# Antibody replacements at a MazG interface

The target is the NTP pyrophosphohydrolase MazG putative catalytic core domain-containing protein.

Target sequence: MTEEEHAVFQKALDTWGGDAQILCLLEEMAELQDALCKHKRGRRTTDDIAEEIADVEIMLNQMKLYFRVEEEVKAQRARKVGRVEERLRSRTNRA

Starting Fv, with its heavy chain (HC) and light chain (LC) each numbered sequentially: VH: QVQLQQSGAELARPGASVKLSCKATGYIRKSREAQWVKQRPGQGMEWIGAILTTVGLTRYTQKFKGKATLTADKSSSTAFMQLRSLASEDSAVYYCARLYVSPIMFMFLYWGQGTTLTVSS VL: QAVVTQESALTTSPGETVTLTCRSSTGAVTPSHQANWVQEKPDHLFTGLIGGTSNRVPGVPARFSGSLIGDKAALTITGAQTEDEAIYFCALYYNSDWVFGGGTKLTVL

Predicted structure:
Amino acid sequence: MTEEEHAVFQKALDTWGGDAQILCLLEEMAELQDALCKHKRGRRTTDDIAEEIADVEIMLNQMKLYFRVEEEVKAQRARKVGRVEERLRSRTNRA
Amino acid sequence: QVQLQQSGAELARPGASVKLSCKATGYIRKSREAQWVKQRPGQGMEWIGAILTTVGLTRYTQKFKGKATLTADKSSSTAFMQLRSLASEDSAVYYCARLYVSPIMFMFLYWGQGTTLTVSS
Amino acid sequence: QAVVTQESALTTSPGETVTLTCRSSTGAVTPSHQANWVQEKPDHLFTGLIGGTSNRVPGVPARFSGSLIGDKAALTITGAQTEDEAIYFCALYYNSDWVFGGGTKLTVL
């Protein structure tokens, strides 16, 4: 999250409030679920998927600010990516 | 075109329960939260609560906690409101609505036709 | 509990500009209150007009506009028409709950 994005998302929270933005995240997650299901059936494009992913990402960034968990999320992501990397290494080492 | 079709008029006795329904037809976009509103004759409207139909997350105003129970059937796009322990003050027209939700605004986009509930002894 | 207050009745004439107001008991109305305006016509016909303070519902005529004026939310009808005779409700959002006003009966003579 860039410094510019941080300022925009904080202003959005200050303007509309965290409760409203939580509801918006939940609605955008439902839109992404719908888009993914329809894409499996050939009724949505990859451009549609990109749009819904972006909507969810924007709202997740606001949640990090609202709940004051930005650094904790960063730490959790680093640890979990490390777990994925370890699993990939162990599959490769079996060859 | 989205349409909200509410269940028909209800007559009930004091102490009974009733379950009202609201079926959405058409393509629903960013309006998956169903709202319930009470209107008594000659009075304004009272917001009862809402249910996010995808996950069943409910919100109630304090006055209606314990009185109203909101549920939903995602497969039929139908929201339900059960009212318990009916009394004369529960006689009203009950509306459902769908709230459009975006990062920049909330909007009461679709309204049902209302269901009249009469509680009589 | 917040109270939302509207004029009980207003009278206007065709072609005139009329403004309906919506006041919060908790203080100034802000964008976080998500002011909505809803029209009720005979036989319980409810139509959304405005949400998020100033955003028109698709299909609503351009003569309807929403704004914040002073400490209140406002619905302005520029060039009122006889079919605009109706009851107008505002609704304000308070962190998870909506509170509706008592409604304004608009008469167009």
């Amino acid at each position: 999250m860039t410094e510019e994005e941080h300022a925009v998302f904080q202003k959005a929270l200050d303007t509309w409030g965290g409760d409203a933005q939580i509801l918006c995240l939940l609605e955008e997650m439902a839109e992404l679920q719908d888009a993914l299901c329809k894409h499996k059936r050939g009724r949505r494009t990859t451009d549609d998927i990109a749009e819904e992913i972006a909507d969810v990402e924007i709202m997740l960034n606001q949640m990090k600010l609202y709940f004051r968990v930005e650094e904790e999320v960063k730490a959790q992501r680093a640890r979990k990516v490390g777990r994925v990397e370890e699993r990939l290494r162990s599959r490769t080492n079996r060859a | 075109q989205v349409q909200l079709q509410q269940s028909g008029a209800e007559l009930a006795r004091p102490g009974a329960s009733v379950k009202l329904s609201c079926k959405a037809t058409g393509y629903i976009r960013k309006s998956r939260e169903a709202q319930w509103v009470k209107q008594r004759p000659g009075q304004g409207m009272e917001w009862i609560g809402a249910i996010l139909t995808t996950v069943g997350l409910t919100r109630y105003t304090q006055k209606f906690k314990g009185k109203a129970t909101l549920t939903a059937d995602k497969s039929s796009s139908t929201a339900f409101m059960q009212l318990r322990s009916l009394a004369s003050e529960d006689s009203a027209v009950y509306y459902c609505a769908r709230l459009y939700v975006s990062p920049i605004m909330f909007m009461f986009l679709y309204w049902g036709q209302g269901t009249t509930l009469t509680v009589s002894s | 509990q917040a109270v939302v207050t509207q004029e009980s009745a207003l009278t206007t004439s065709p072609g005139e500009t009329v403004t309906l107001t919506c006041r919060s008991s908790t203080g100034a109305v802000t964008p976080s209150h998500q002011a909505n305006w809803v029209q009720e016509k005979p036989d319980h016909l409810f139509t959304g007009l405005i949400g998020g303070t100033s955003n028109r519902v698709p299909g609503v005529p351009a003569r309807f506009s929403g704004s914040l004026i002073g400490d209140k939310a406002a619905l302005t009808i520029t060039g009122a028409q006889t079919e605009d005779e109706a009851i107008y409700f505002c609704a304000l959002y308070y962190n998870s709950d909506w509170v509706f006003g008592g409604g304004t009966k608009l008469t167009v003579l």

Every structure and binding effect described here is predicted by computation, not measured.

## Trial 1

Problem: How do HC R29->N and HC P103->R together compare with the starting design?

Solution: The pair ranks about level, so the start remains the parent sequence, the best design so far. HC 29 gives up a salt bridge to target E31, while HC R103 gains one to target D55 and still rests against C24 and M59. The effects may cancel.

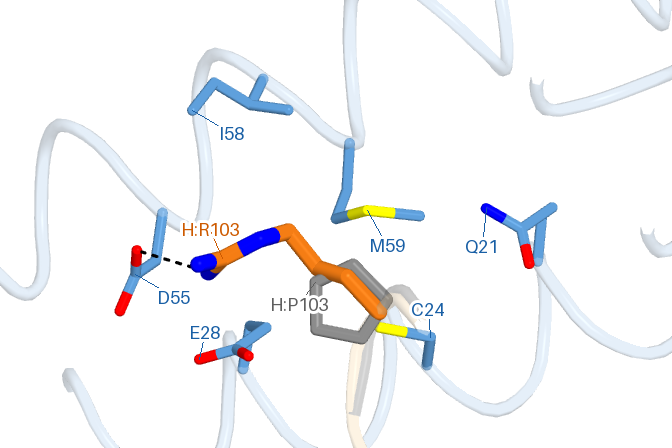
HC P103->R near target C24, D55 and M59, with the old side chain gray, the new one orange and target residues blue. Dashes in these pictures mark polar contacts in a single prediction; only those that persist from model to model count as bonds in the text.

## Trial 2

Problem: What does HC R32->Y do in CDR-H1?

Solution: The design ranks far lower. The arginine lies against target E27 and A30 and forms salt bridges with E27 and E31. With tyrosine there is no reliable placement to inspect, but losing the positive charge beside these glutamates is a plausible cause.

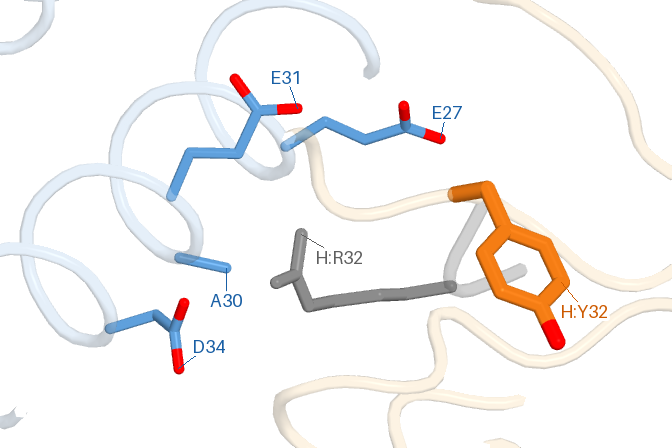
HC R32->Y beside target E27, A30, E31 and D34.

## Trial 3

Problem: How does an acid fare there, with HC R32->E?

Solution: It ranks lower, and HC R32 stays. The modelled position is again uncertain. Glutamate cannot replace the salt bridges and would probably repel target E27 and E31, though charge alone does not explain why tyrosine costs more.

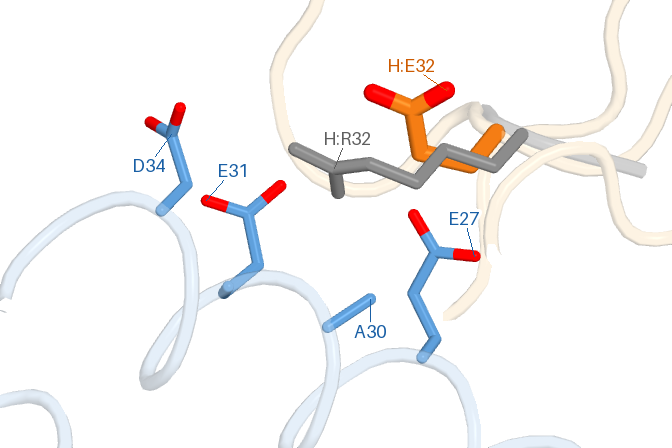
HC R32->E beside target E27, A30, E31 and D34.

## Trial 4

Problem: Does exchanging one basic residue for another, HC K30->R, matter?

Solution: Yes, it ranks higher and becomes the parent sequence. In this CDR-H1 position, lysine forms a salt bridge with target E28, whereas arginine pairs with both E28 and D55. Its longer reach and broad guanidinium group seem suited to spanning the two acids.

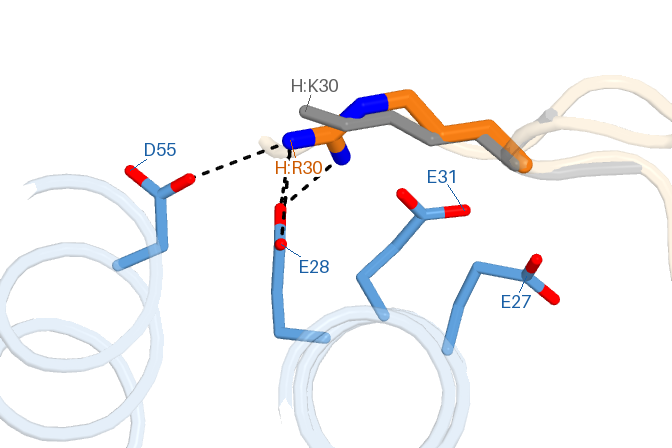
HC K30->R among target E27, E28, E31 and D55.

## Trial 5

Problem: What follows from LC Y93->L in CDR-L3?

Solution: The variant ranks lower and is dropped. Tyrosine sits against target A20, while leucine finds no lasting contact. A smaller, branched side chain apparently cannot cover the surface the ring reaches.

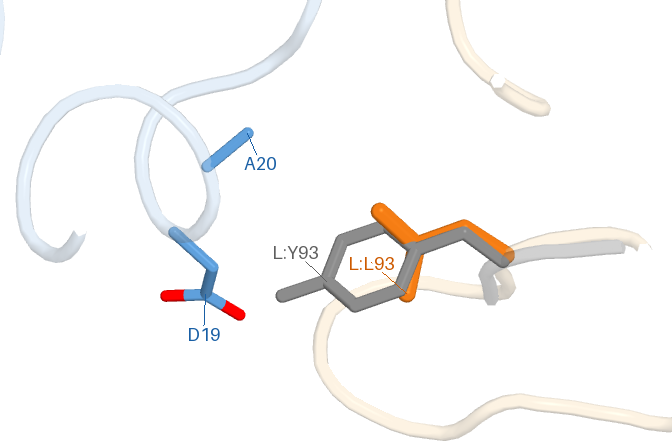
LC Y93->L near target D19 and A20.

## Trial 6

Problem: What is the effect of HC V101->I in CDR-H3?

Solution: The ranking is essentially unchanged, and the parent sequence keeps valine. Valine touches target L23, C24 and E27; isoleucine retains C24 and E27 but loses L23. The added carbon brings no evident benefit.

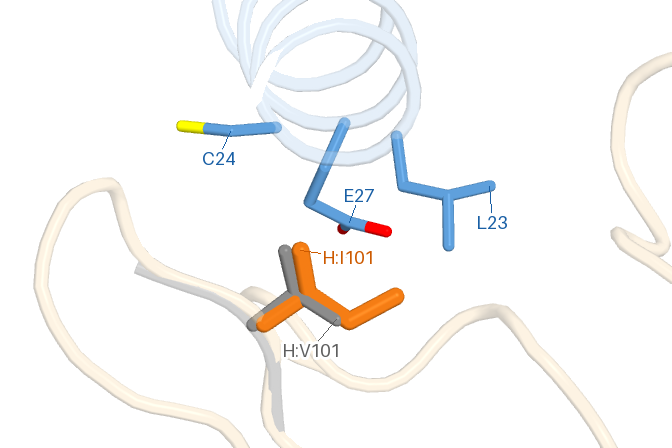
HC V101->I beside target L23, C24 and E27.

## Trial 7

Problem: How does HC P103->M, also in CDR-H3, compare?

Solution: Methionine ranks higher and is carried forward. In this parent sequence proline meets only target C24, while methionine extends to D55, I58 and M59 as well. A flexible, nonpolar side chain may fit this partly hydrophobic patch better, and removing proline may also free the loop's backbone.

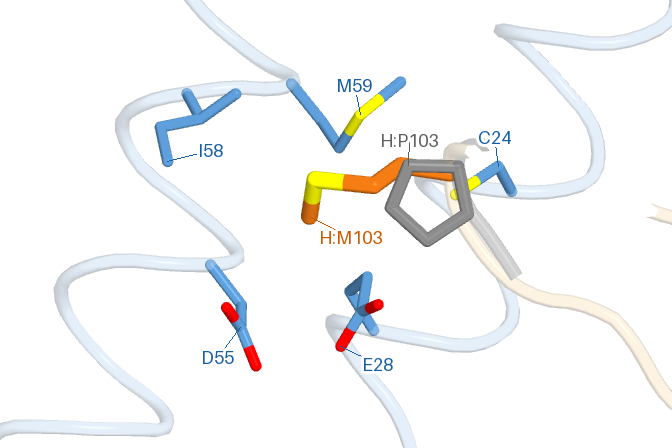
HC P103->M among target C24, D55, I58 and M59.

## Trial 8

Problem: What happens when HC V101->L accompanies LC P31->S in CDR-L1?

Solution: The combination ranks lower and is set aside. Leucine keeps target E27 but leaves L23 and C24, and serine only grazes T15, where proline rested. HC E33 and HC F106 also lose target L23, and HC I104 loses W16. This loosened packing probably outweighs a new salt bridge from HC R30 to target E52, but neither replacement can be blamed individually.

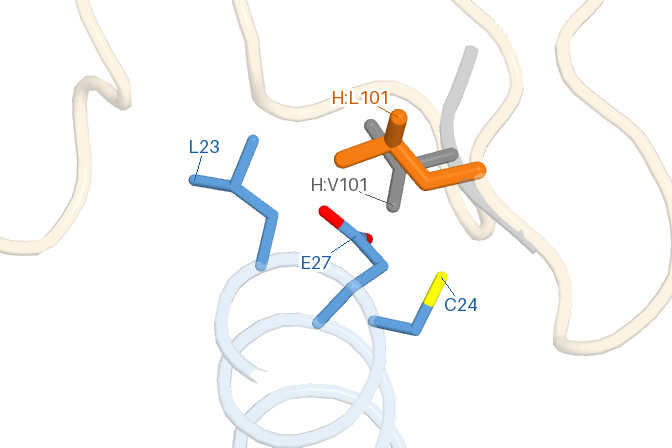
HC V101->L beside target L23, C24 and E27.

## Trial 9

Problem: What comes of pairing HC V101->I with LC Q34->H in CDR-L1?

Solution: This design ranks higher, and both replacements enter the parent sequence. Glutamine hardly reaches target W16, whereas histidine lies against it and hydrogen-bonds to its backbone. Isoleucine again gives up target L23.

Nearby, HC I104 gains a backbone hydrogen bond to target W16. HC M103 trades target D55 and I58 for W16 and a backbone hydrogen bond to Q21. Since isoleucine alone changes little in trial 6, histidine is the likelier contributor, although that comparison uses an earlier parent sequence.

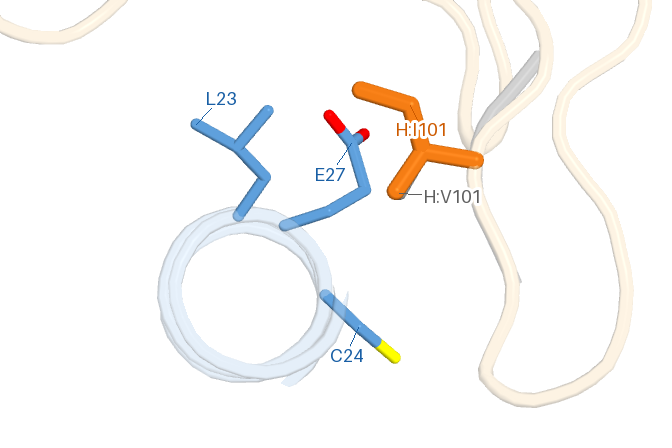
HC V101->I with target L23, C24 and E27.

## Trial 10

Problem: How does the design respond to HC R30->N?

Solution: It ranks lower, so arginine remains. Asparagine preserves the backbone hydrogen bonds to target E27 and E31 and hydrogen-bonds to E28, but the salt bridges to E28 and D55 disappear. A short, neutral amide appears a poor substitute, even though HC R29 and HC R32 gain salt bridges to target E51 and D34, respectively.

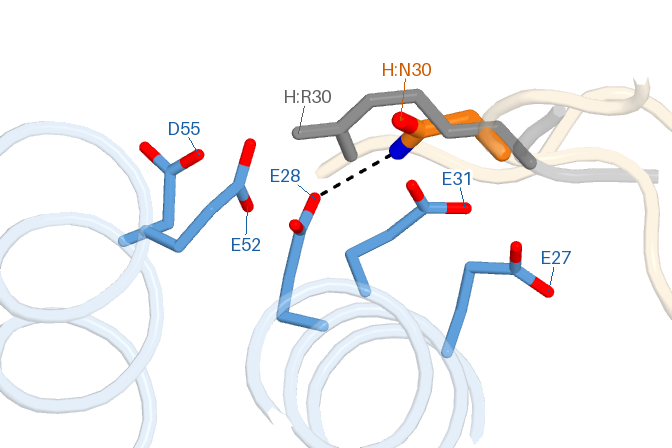
HC R30->N among target E27, E28, E31 and D55.

## Trial 11

Problem: HC F106->Y adds a hydroxyl in CDR-H3, and LC Y93->F removes one in CDR-L3. What results?

Solution: Together they rank lower, and neither is kept. Both rings hold their packing, and HC Y106 adds a hydrogen bond to the backbone of target A20. However, LC F93 cannot make the hydrogen bond to target D19 that tyrosine makes in this parent sequence. That loss, or the cost of burying the new hydroxyl, could be responsible.

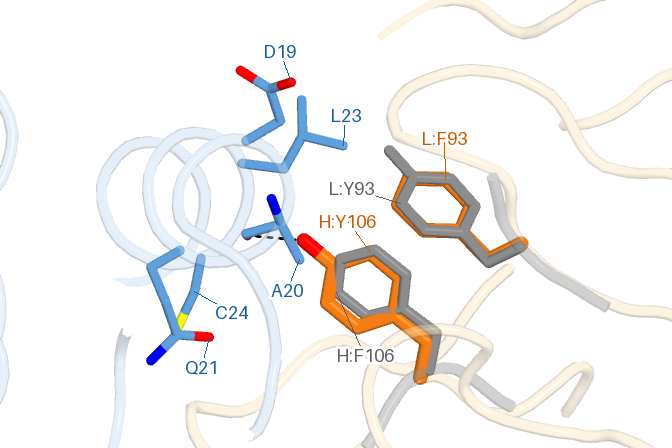
HC F106->Y and LC Y93->F around target D19, A20 and L23.

## Trial 12

Problem: Where do HC S31->A in CDR-H1 and HC L57->Y in CDR-H2 leave the design?

Solution: It ranks about the same, and the parent sequence stands. Serine only brushes target E27, while alanine makes a backbone hydrogen bond to it. Leucine skims target L23 and L26, and tyrosine makes no consistent contact. Both side chains seem peripheral.

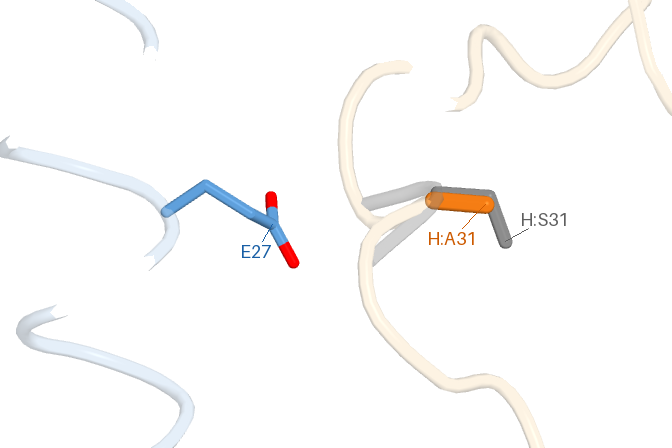
HC S31->A next to target E27.

## Trial 13

Problem: What do HC R30->H and HC M103->R do together?

Solution: They rank lower and are discarded. Histidine loses the salt bridges to target E28 and D55. HC R103 picks up D55 and packs against target C24 and M59, but loses W16. Trial 10 suggests that removing HC R30 is costly, though the two effects are not separated here.

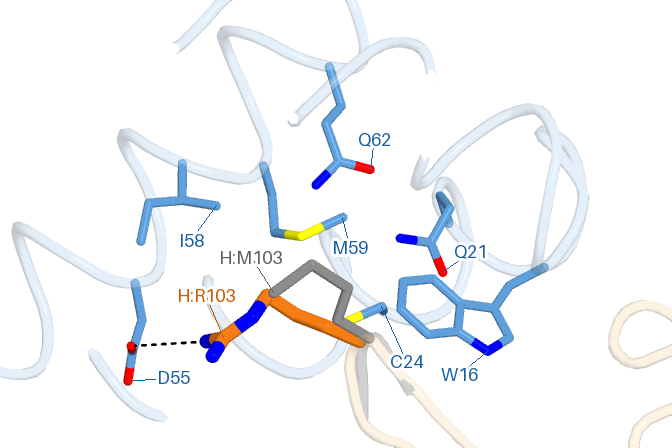
HC M103->R among target W16, C24, D55 and M59.

## Trial 14

Problem: How does HC S31->A fare alongside LC P31->M?

Solution: The ranking hardly moves, and neither is adopted. Alanine, like serine, is only marginally in touch with target E27. Methionine takes over proline's contact with target T15, and its extra length finds no further partner.

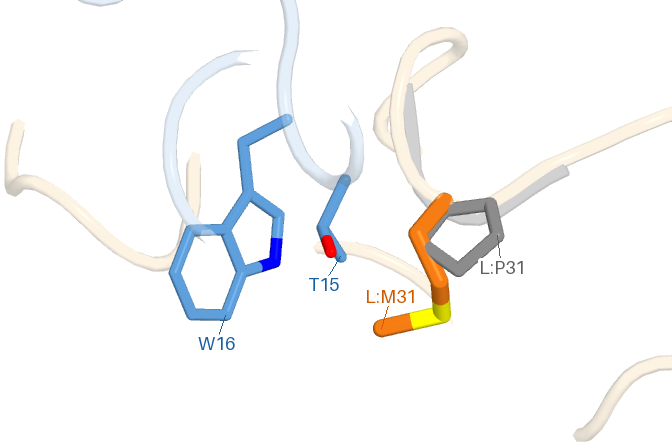
LC P31->M near target T15 and W16.

## Trial 15

Problem: What is the outcome of HC M103->V with HC F106->M?

Solution: The variant ranks roughly even with the parent sequence, which is retained. Valine keeps target M59 and the backbone hydrogen bond to Q21 but loses W16, while HC M106 keeps target A20 but loses L23. Neighbours may compensate: HC I101 shifts from target E27 to L23, and LC H34 gains A20.

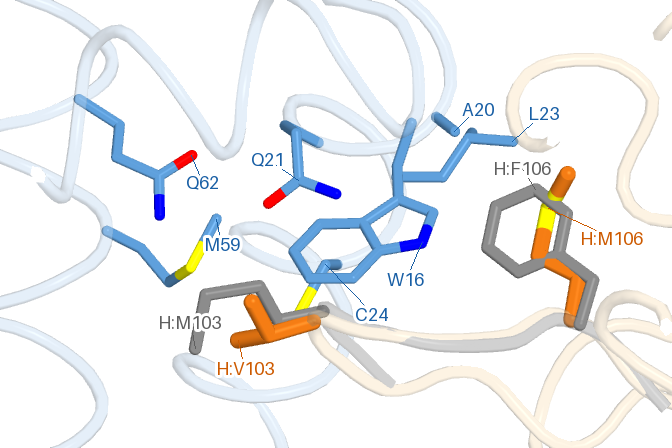
HC M103->V and HC F106->M around target W16, A20, Q21, L23 and M59.

## The final design

The best design, from trial 9, carries HC K30->R, HC V101->I, HC P103->M and LC Q34->H. It ranks far higher than the start, and its interface is predicted with moderate confidence.

Final sequence: VH: QVQLQQSGAELARPGASVKLSCKATGYIRRSREAQWVKQRPGQGMEWIGAILTTVGLTRYTQKFKGKATLTADKSSSTAFMQLRSLASEDSAVYYCARLYISMIMFMFLYWGQGTTLTVSS VL: QAVVTQESALTTSPGETVTLTCRSSTGAVTPSHHANWVQEKPDHLFTGLIGGTSNRVPGVPARFSGSLIGDKAALTITGAQTEDEAIYFCALYYNSDWVFGGGTKLTVL

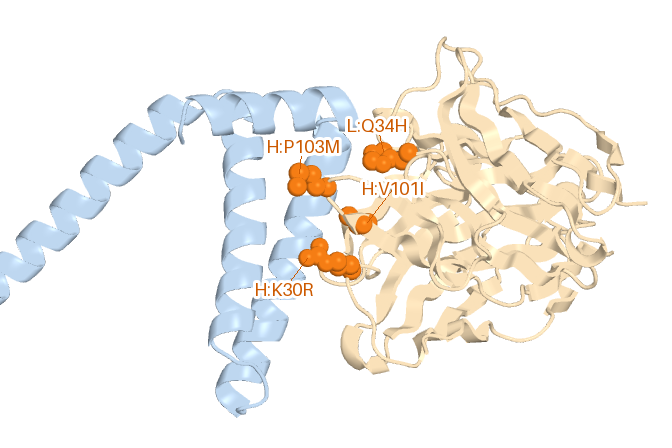
The whole final complex, with the target pale blue, the binder pale orange and side chains that differ from the start as orange spheres.

## What this target wants

The predictions favor long, positive side chains facing the target's acidic patch: HC R30 for E28 and D55, and HC R32 for E27 and E31.

Beside that patch, they favor nonpolar CDR-H3 residues against target W16, A20, L23, C24 and M59. Valine or isoleucine suits HC 101, and methionine outranks proline at HC 103, with HC I104 and HC F106 completing the packing. HC V103 with HC M106 is tolerated.

On the light chain, they favor rings that also hydrogen-bond: LC Y93 at target D19 and A20, and probably LC H34 at target W16.

The predictions argue against tyrosine or glutamate at HC 32, asparagine at HC 30 and leucine at LC 93. Also disfavored, though tested only as pairs, are HC L101 with LC S31, HC Y106 with LC F93, and HC H30 with HC R103.